A nanobody against the toxin RelE

A tyrosine on a helix offers a binder both a broad aromatic face and a hydroxyl for hydrogen bonding. One such tyrosine, along with a pair of acidic residues and a tryptophan, marked the site on our target, the addiction module toxin RelE from Acidobacteriota.

The target sequence: MPPPLKPVIWLGDSLRELKTFPAAVQDEMGFAIYLAQCRQKHVSAKPLKGLGAGVLEVVSDHRAGTFRAVYTVRFADRVYVLHAFQKKSETGVATPKADIDLIAQRLKQAAALNAQKG

The starting nanobody: QVQLVESGGGSVQAGGSLRLSCAASGNLRSFNALGWFRQAPGKEREGVAALVIRVGSTYYADSVKGRFTVSLDNAKNTVYLQMNSLKPEDTALYYCAALKGFLGGDIFDPESYDYWGQGTQVTVSA

In silico complex, binder last:
């Protein structure tokens, strides 16, 4: 019997931000998050370096810009969406430091919430 | 603009079966998910079954798991809910719904669904 879908917990403004993205971007990111709920991995999802195992990033390129969503797969019973944002800089493919710091902060929040779920 | 119309409801004795149908005016495969919900008098609308279009996976509320089956007929542009081993607790108005917005989240949250039928009554007597 397949296991049930993991619940999704949206941290900070991540849901509000994702809903501002173009519809095609929302569809693909929604599908990536859905696959995480199924304990599967979207083909475009890659580990985000420097934050330990089980933190994934999906990048979606659109004519309006490049969009990113970062979420966890390290927790057995929940998916935490940590950050959704548009990369505004042409400085390279790396996630900007401000976004990395926010993701790290929210990962600590996710771990605390996950420890409380009983 | 999409219209959803349920049919197949009725009265049946406990242990019986019914098959609900939901016909659509637009292409059902253009949605991210299709769902069946139900609402008993004085209760909140609750998710019963859902089908994720892109991958064909199905999901069921614990109260109906093993008894109900959701399926899609592309040729007839119709989604079905086969309900077996019916119980008086299954008595409710049953709604078909379609999710156009992004997937990811609680597939049984009624607020995620964009199009709704008017419902078909199912009554299960002891």
């Amino acid at each position: 019997m397949p296991p049930p879908l993991k619940p999704v917990i949206w941290l900070g403004d991540s849901l509000r931000e994702l809903k501002t993205f173009p519809a095609a971007v929302q569809d693909e990111m929604g599908f990536a998050i859905y696959l995480a709920q199924c304990r599967q991995k979207h083909v475009s999802a890659k580990p985000l370096k420097g934050l330990g195992a089980g933190v994934l990033e999906v990048v979606s390129d659109h004519r309006a810009g490049t969009f990113r969503a970062v979420y966890t797969v390290r927790f057995a019973d929940r998916v935490y969406v940590l950050h959704a944002f548009q990369k505004k800089s042409e400085t390279g493919v790396a996630t900007p430091k401000a976004d990395i710091d926010l993701i790290a902060q929210r990962l600590k929040q996710a771990a605390a919430l996950n420890a409380q779920k009983g | 603009q999409v219209q959803l119309v349920e049919s197949g409801g009725g009265s049946v004795q406990a242990g019986g079966s019914l098959r609900l149908s939901c016909a659509a005016s637009g292409n059902l495969r253009s949605f991210n998910a299709l769902g069946w919900f139900r609402q008993a008098p004085g209760k909140e609308r609750e998710g019963v079954a859902a089908l994720v279009i892109r991958v064909g996976s199905t999901y069921y509320a614990d109260s109906v798991k093993g008894r109900f089956t959701v399926s899609l007929d592309n040729a007839k542009n119709t989604v079905y809910l086969q309900m077996n081993s019916l119980k008086p607790e299954d008595t409710a108005l049953y709604y078909c719904a379609a999710l156009k917005g992004f997937l990811g989240g609680d597939i049984f949250d009624p607020e995620s669904y964009d199009y709704w039928g008017q419902g078909t009554q199912v009554t299960v007597s002891a």

Every structure and every change in binding here was computed, and nothing was measured at the bench. Residues are numbered sequentially along each chain, not by an antibody scheme.

At the start, the nanobody's CDR2 loop gathered Val52, Val55 and Tyr59 around that tyrosine, target Tyr34, while its Arg54 paired with target Glu28. CDR1 reached target Asp27 through Asn32, and CDR3 supplied hydrophobic and backbone contacts. Each variant was compared with the parent sequence, meaning the best design up to that point.

The first variant changed arginine 54 to tyrosine, glycine 101 to alanine and leucine 103 to lysine, and predicted binding was sharply reduced. Arg54 had formed the salt bridge to target Glu28, and Leu103 had rested on target Phe31 and Tyr34. Removing one charge and placing another against aromatic rings could both hurt, but no reliable pose emerged to check this.

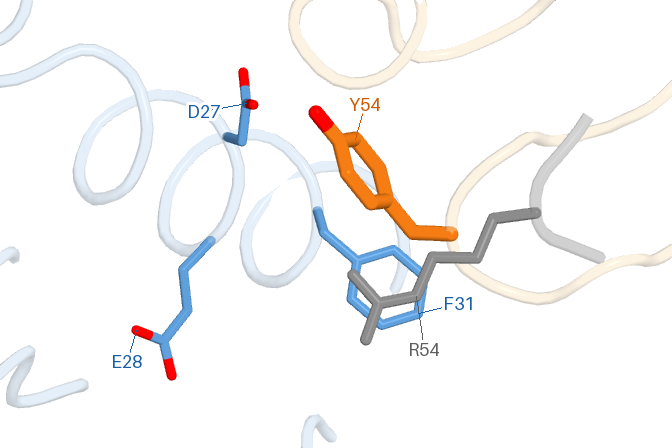
Arginine 54 to tyrosine, with the old side chain in gray, the new one in orange, and target Asp27, Glu28 and Phe31 in blue. Only one of the repeated predictions is pictured each time, with dashes for its possible hydrogen bonds; the description keeps to bonds found in a majority of the models.

In CDR1, serine 30 to arginine with phenylalanine 31 to asparagine was expected to enhance affinity. Neither original residue had a lasting contact, nor did Arg30. Asn31, however, hydrogen-bonded to target Asp27 and Glu28 and lay against the target's own Phe31, while a backbone bond between binder Gly104 and target Gly30 disappeared. A small amide probably suited this acidic patch better than a phenyl ring, though the mutations were not separated. Both were carried forward.

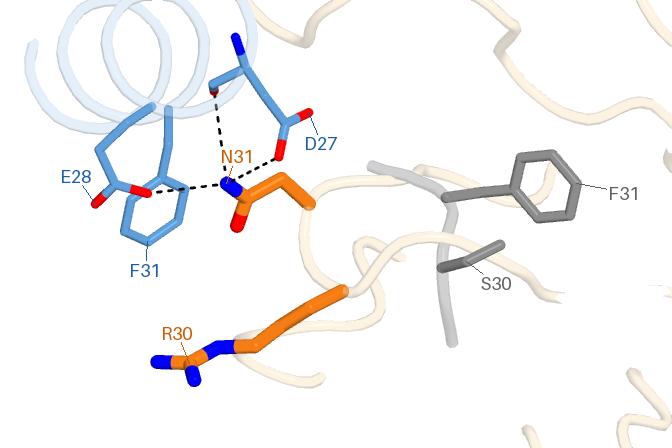
Phenylalanine 31 to asparagine and serine 30 to arginine near target Asp27, Glu28 and Phe31, with the old binder laid onto the new pose.

Arginine 54 to glycine with phenylalanine 102 to isoleucine scored far below the new parent sequence. The variant could not be placed with confidence. It lacked both the partner for target Glu28 and the ring that had lain against target Trp10, Leu18, Gln26 and Gly30, and either loss might have been responsible.

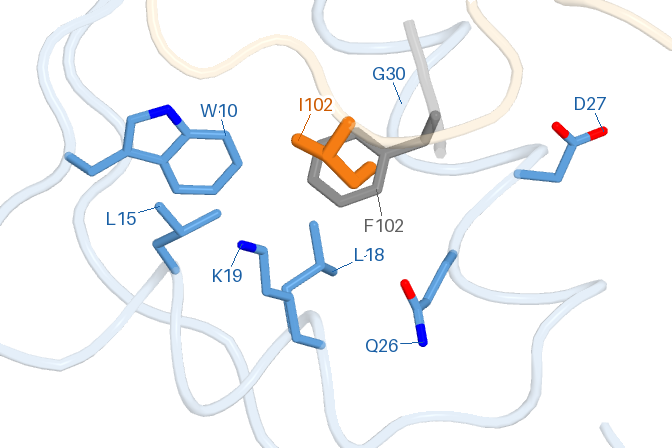
Phenylalanine 102 to isoleucine, laid onto the earlier pose, near target Trp10, Leu18 and Gln26.

Together, asparagine 31 to threonine, phenylalanine 102 to tyrosine and glycine 105 to leucine were predicted to be damaging. Thr31 kept none of the asparagine's hydrogen bonds, and Leu105 lost the backbone bond to target Gln37. Tyr102 reached target Leu15 and Lys19, and binder Arg30 gained a salt bridge to Asp27, but these apparently did not compensate.

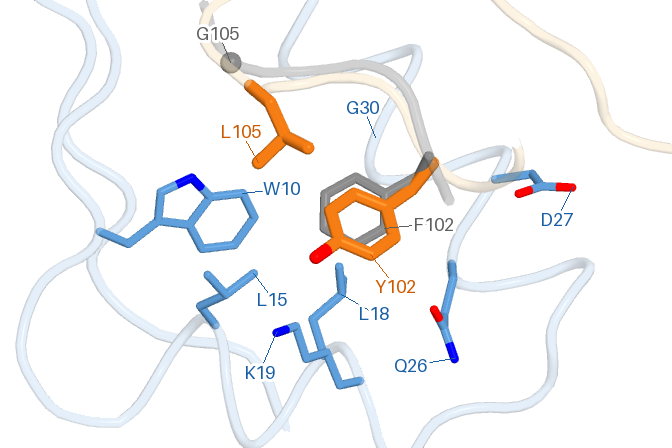
Phenylalanine 102 to tyrosine and glycine 105 to leucine, with target Trp10, Leu15, Leu18 and Lys19.

With asparagine 31 to leucine and glycine 104 to proline, predicted binding was reduced. Gly104 had only grazed the target, and Pro104 gained a backbone hydrogen bond to target Trp10. Leucine, though, has no amide to offer target Asp27 and Glu28, and like threonine it made no stable contact, a plausible cause of the decline.

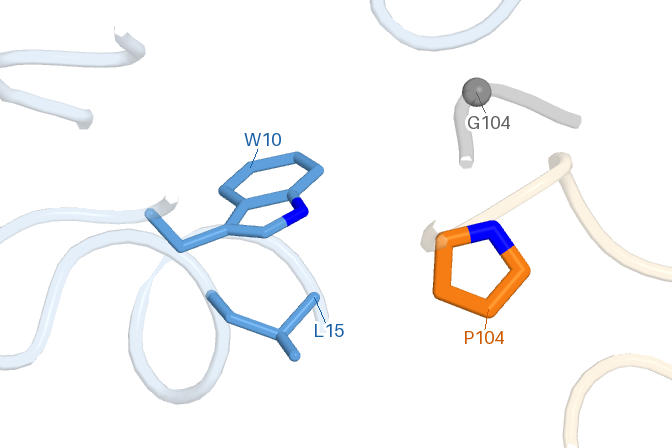
Glycine 104 to proline beside target Trp10 and Leu15, with the old binder laid onto the new pose.

Tyrosine 59 to phenylalanine with leucine 103 to isoleucine was expected to reduce affinity greatly. Phe59 still lay against target Leu5 and Tyr34 but, lacking a hydroxyl, lost the hydrogen bond to Tyr34. Ile103 kept the leucine's contact with Tyr34 and added target Phe31. The missing bond or isoleucine's branching near the backbone may have mattered, although the contacts hardly explain so large a drop.

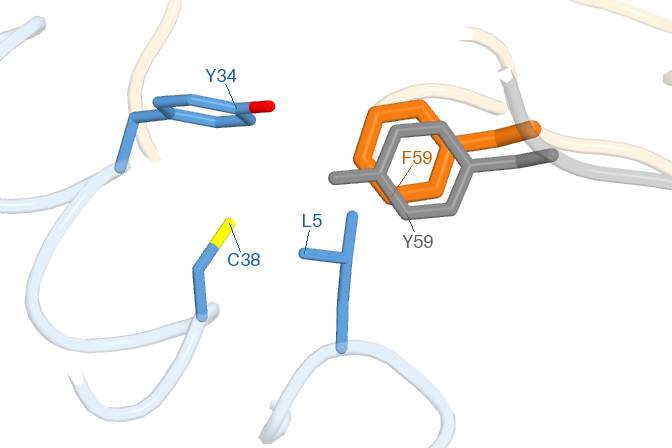
Tyrosine 59 to phenylalanine, with target Leu5, Tyr34 and Cys38.

A variant combining asparagine 32 to serine, glycine 101 to arginine and isoleucine 107 to valine scored above the parent sequence. Where Gly101 had made no lasting contact, Arg101 lay along target Ala23 and Gln26 and formed a salt bridge with Asp27. Position 32 had no stable contact just before or after the mutation, and Val107 met target Leu5 as isoleucine had. The new charge pair was thus the likeliest contributor, though it was not tested alone.

The pose also shifted. Binder Phe102 left target Trp10, Leu18 and Gln26 for Tyr34, while binder Leu103 moved onto Leu18, Lys19, Gln26 and Gly30. The nanobody's Arg30 gained a salt bridge to target Glu28, and its Ser57 a hydrogen bond to Tyr34. All three mutations were kept.

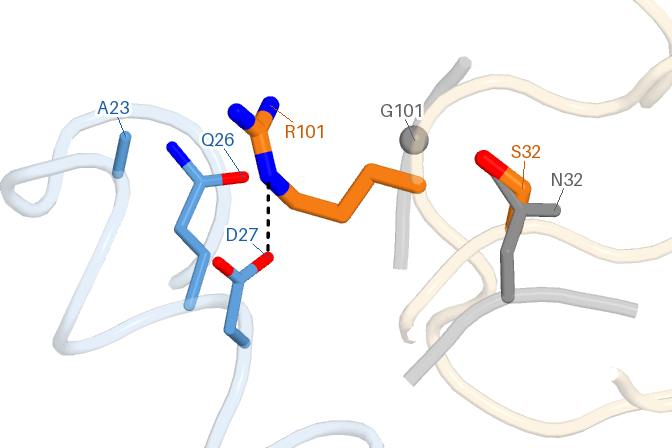
Glycine 101 to arginine and asparagine 32 to serine, with target Ala23, Gln26 and Asp27.

In CDR2, isoleucine 53 to arginine and serine 57 to asparagine left predicted binding essentially unchanged. Neither residue at 53 engaged the target, and Asn57 preserved the serine's hydrogen bond to target Tyr34, suggesting that either small polar side chain could serve. The parent sequence was retained.

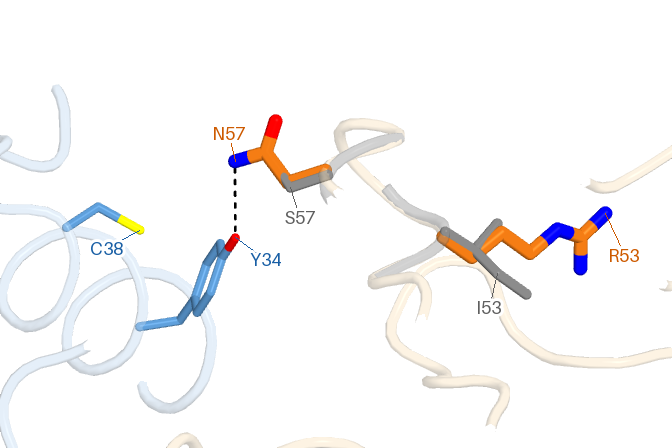
Serine 57 to asparagine and isoleucine 53 to arginine, with target Tyr34 and Cys38.

Arginine 101 to tyrosine with leucine 103 to histidine scored below the parent sequence. Tyr101 touched target Ala23 and Asp27 but could not form the salt bridge. His103 reached target Trp10 and Leu15 and hydrogen-bonded to Gln26, putting a polar ring in fairly hydrophobic surroundings. Binder Ser32 and Arg54 picked up Asp27, while Arg30 lost its salt bridge and Ser57 its hydrogen bond, so the cost may have been spread widely.

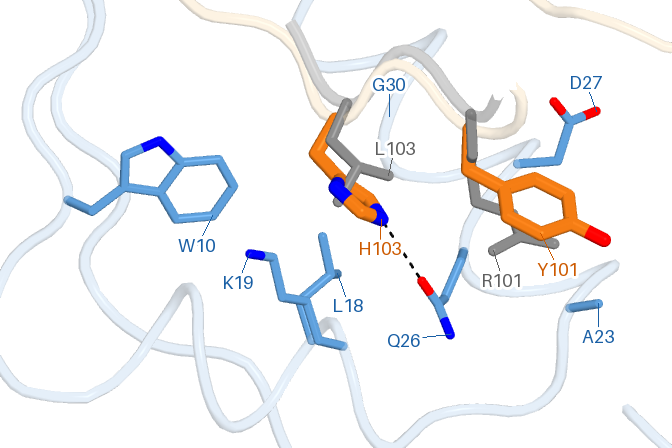
Leucine 103 to histidine and arginine 101 to tyrosine, with target Trp10, Leu18, Gln26 and Asp27.

Arginine 54 to isoleucine, phenylalanine 102 to tyrosine and glycine 105 to tryptophan were jointly predicted to be very damaging. Ile54 stayed against target Phe31 without the salt bridge to Glu28. Tyr102 gained a hydrogen bond to target Gln37, but Trp105 lost the backbone bond to that residue and only brushed the surface. Added bulk seemed a poor substitute for the lost polar contacts.

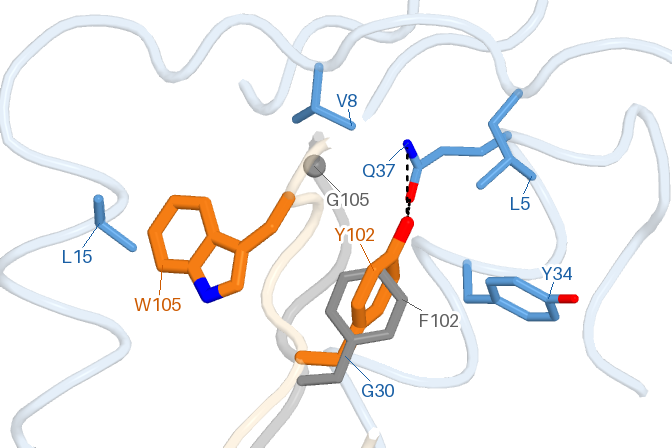
Phenylalanine 102 to tyrosine and glycine 105 to tryptophan, with target Leu15, Tyr34 and Gln37.

Changing arginine 54 to leucine and arginine 101 to isoleucine greatly reduced predicted binding. Both new side chains still touched the target, Leu54 at Phe31 and Ile101 at Gln26 and Asp27. Yet both salt bridges were gone, as was that of binder Arg30, which suggests that the acidic pair needed opposite charges as well as cover.

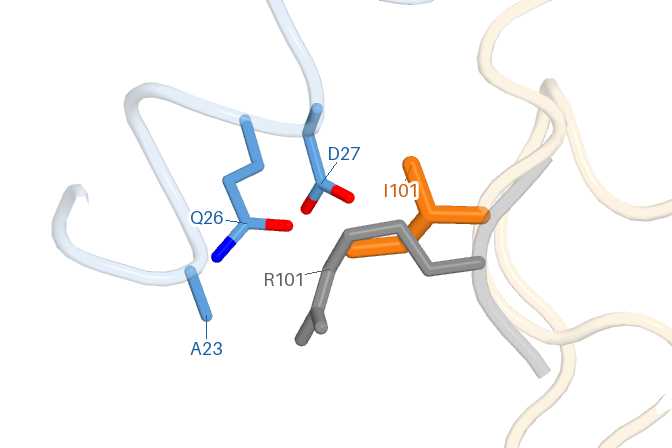
Arginine 101 to isoleucine, with target Ala23, Gln26 and Asp27.

A variant carrying arginine 54 to leucine, tyrosine 59 to phenylalanine and leucine 103 to isoleucine scored far below the parent sequence. It gave no trustworthy pose, but it lacked the groups that had bonded to target Glu28 and, from position 59, to Tyr34. It also reshaped the side chain that had met target Leu18 and Lys19.

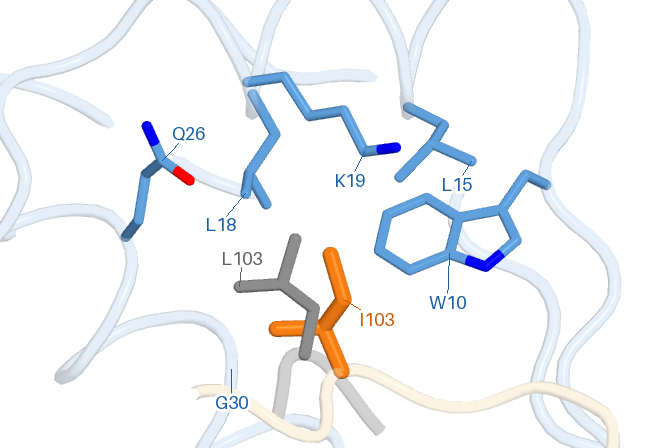
Leucine 103 to isoleucine, with target Leu18, Lys19, Gln26 and Gly30.

Arginine 30 to serine, alanine 33 to valine and phenylalanine 108 to leucine were predicted to be tolerated, with no clear gain. Binder positions 33 and 108 had no stable contacts before or after. Ser30 gave up a salt bridge to target Glu28, perhaps cheaply because binder Arg54 already paired with that carboxylate. These mutations were not kept.

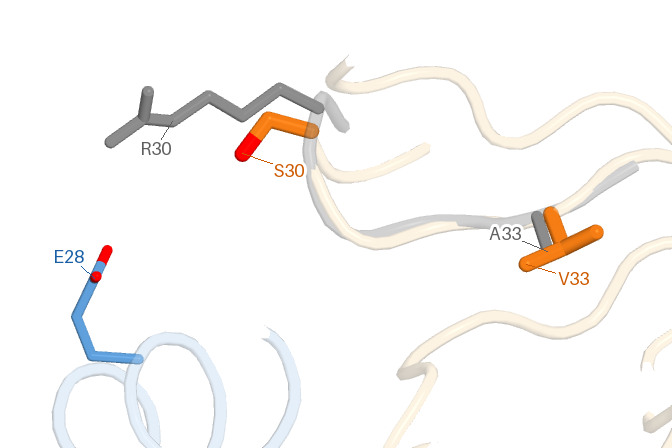
Arginine 30 to serine and alanine 33 to valine, with target Glu28.

Arginine 29 to serine, leucine 99 to isoleucine and serine 112 to leucine were predicted to be advantageous. In CDR1, Ser29 lost a salt bridge to target Asp27, and the two CDR3 positions had no lasting contact in either form. The contacts do not explain this gain, although an effect on loop shape is conceivable. This variant became the parent sequence.

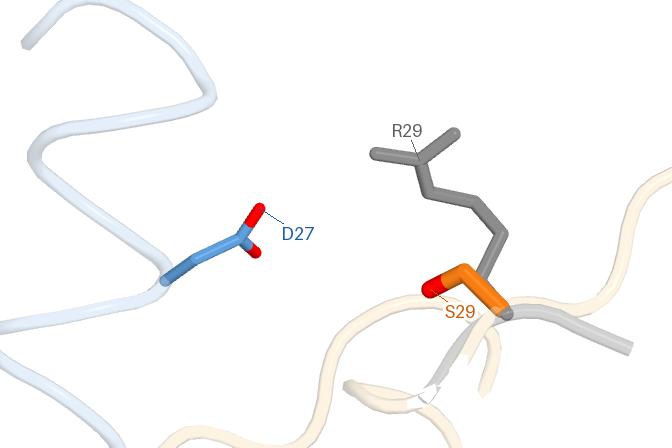
Arginine 29 to serine, with target Asp27.

The combination of arginine 30 to lysine, phenylalanine 102 to isoleucine and leucine 103 to alanine was expected to reduce affinity sharply. Arg30 by then only grazed target Glu28, so Lys30 had little to lose, and Ile102 kept target Tyr34 while adding Phe31. Ala103 was too short to cover target Leu18, Lys19 and Gln26 as leucine had, making it the most plausible cause.

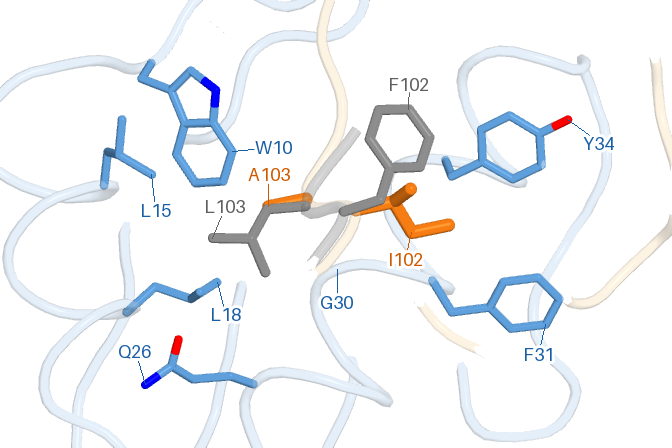
Leucine 103 to alanine and phenylalanine 102 to isoleucine, with target Trp10, Leu18, Phe31 and Tyr34.

With valine 55 to proline, glycine 104 to glutamate and valine 107 to isoleucine, predicted binding was greatly reduced, and no dependable pose was found. Val55 had rested on target Phe31 and Tyr34, and Gly104 had skimmed the same helix. Proline may have distorted CDR2, or glutamate may have crowded the interface. Ile107 was less suspect, having contacted target Leu5 in earlier designs.

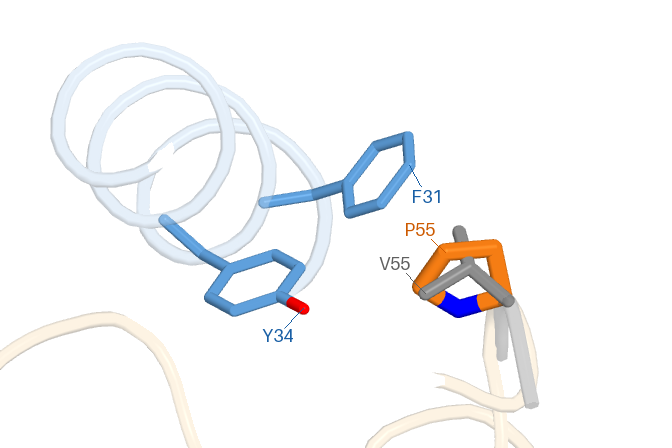
Valine 55 to proline, laid onto the earlier pose, beside target Phe31 and Tyr34.

The best design overall scored far above the starting nanobody and had a confidently predicted interface. Its new residues were Ser29, Arg30, Asn31 and Ser32 in CDR1, and Ile99, Arg101, Val107 and Leu112 in CDR3.

Its sequence: QVQLVESGGGSVQAGGSLRLSCAASGNLSRNSALGWFRQAPGKEREGVAALVIRVGSTYYADSVKGRFTVSLDNAKNTVYLQMNSLKPEDTALYYCAAIKRFLGGDVFDPELYDYWGQGTQVTVSA

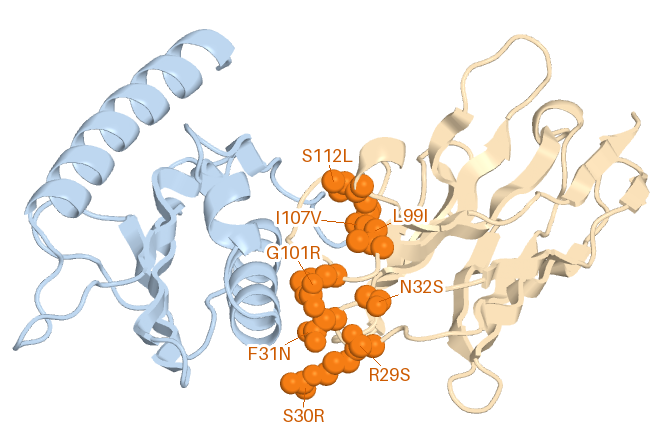
The final complex, with the target in pale blue, the binder in pale orange and the side chains that differ from the start as orange spheres.

What did this target want? At its acidic pair, the predictions favored positive charges and hydrogen-bond donors: binder Arg54 for Glu28, and Arg101 and Asn31 for Asp27. Every variant lacking Arg54 scored far below its parent sequence, whereas the arginines at 29 and 30 appeared dispensable. Around target Tyr34, they favored hydrophobic contact from binder Val52, Val55 and Phe102, with hydrogen bonds from Tyr59 and a serine or asparagine at 57. Binder Leu103 covered the patch around target Leu18, and a branched hydrophobic residue at 107 met target Leu5.

The predictions argued against uncharged replacements for the nanobody's Arg54 and Arg101, against giving up the amide of Asn31 or the hydroxyl of Tyr59, against the substitutions tried at Phe102 and Leu103, and against larger residues at Gly104 and Gly105, where the backbone ran close to the target helix. Because the mutations always came in groups, each of these preferences remains an inference.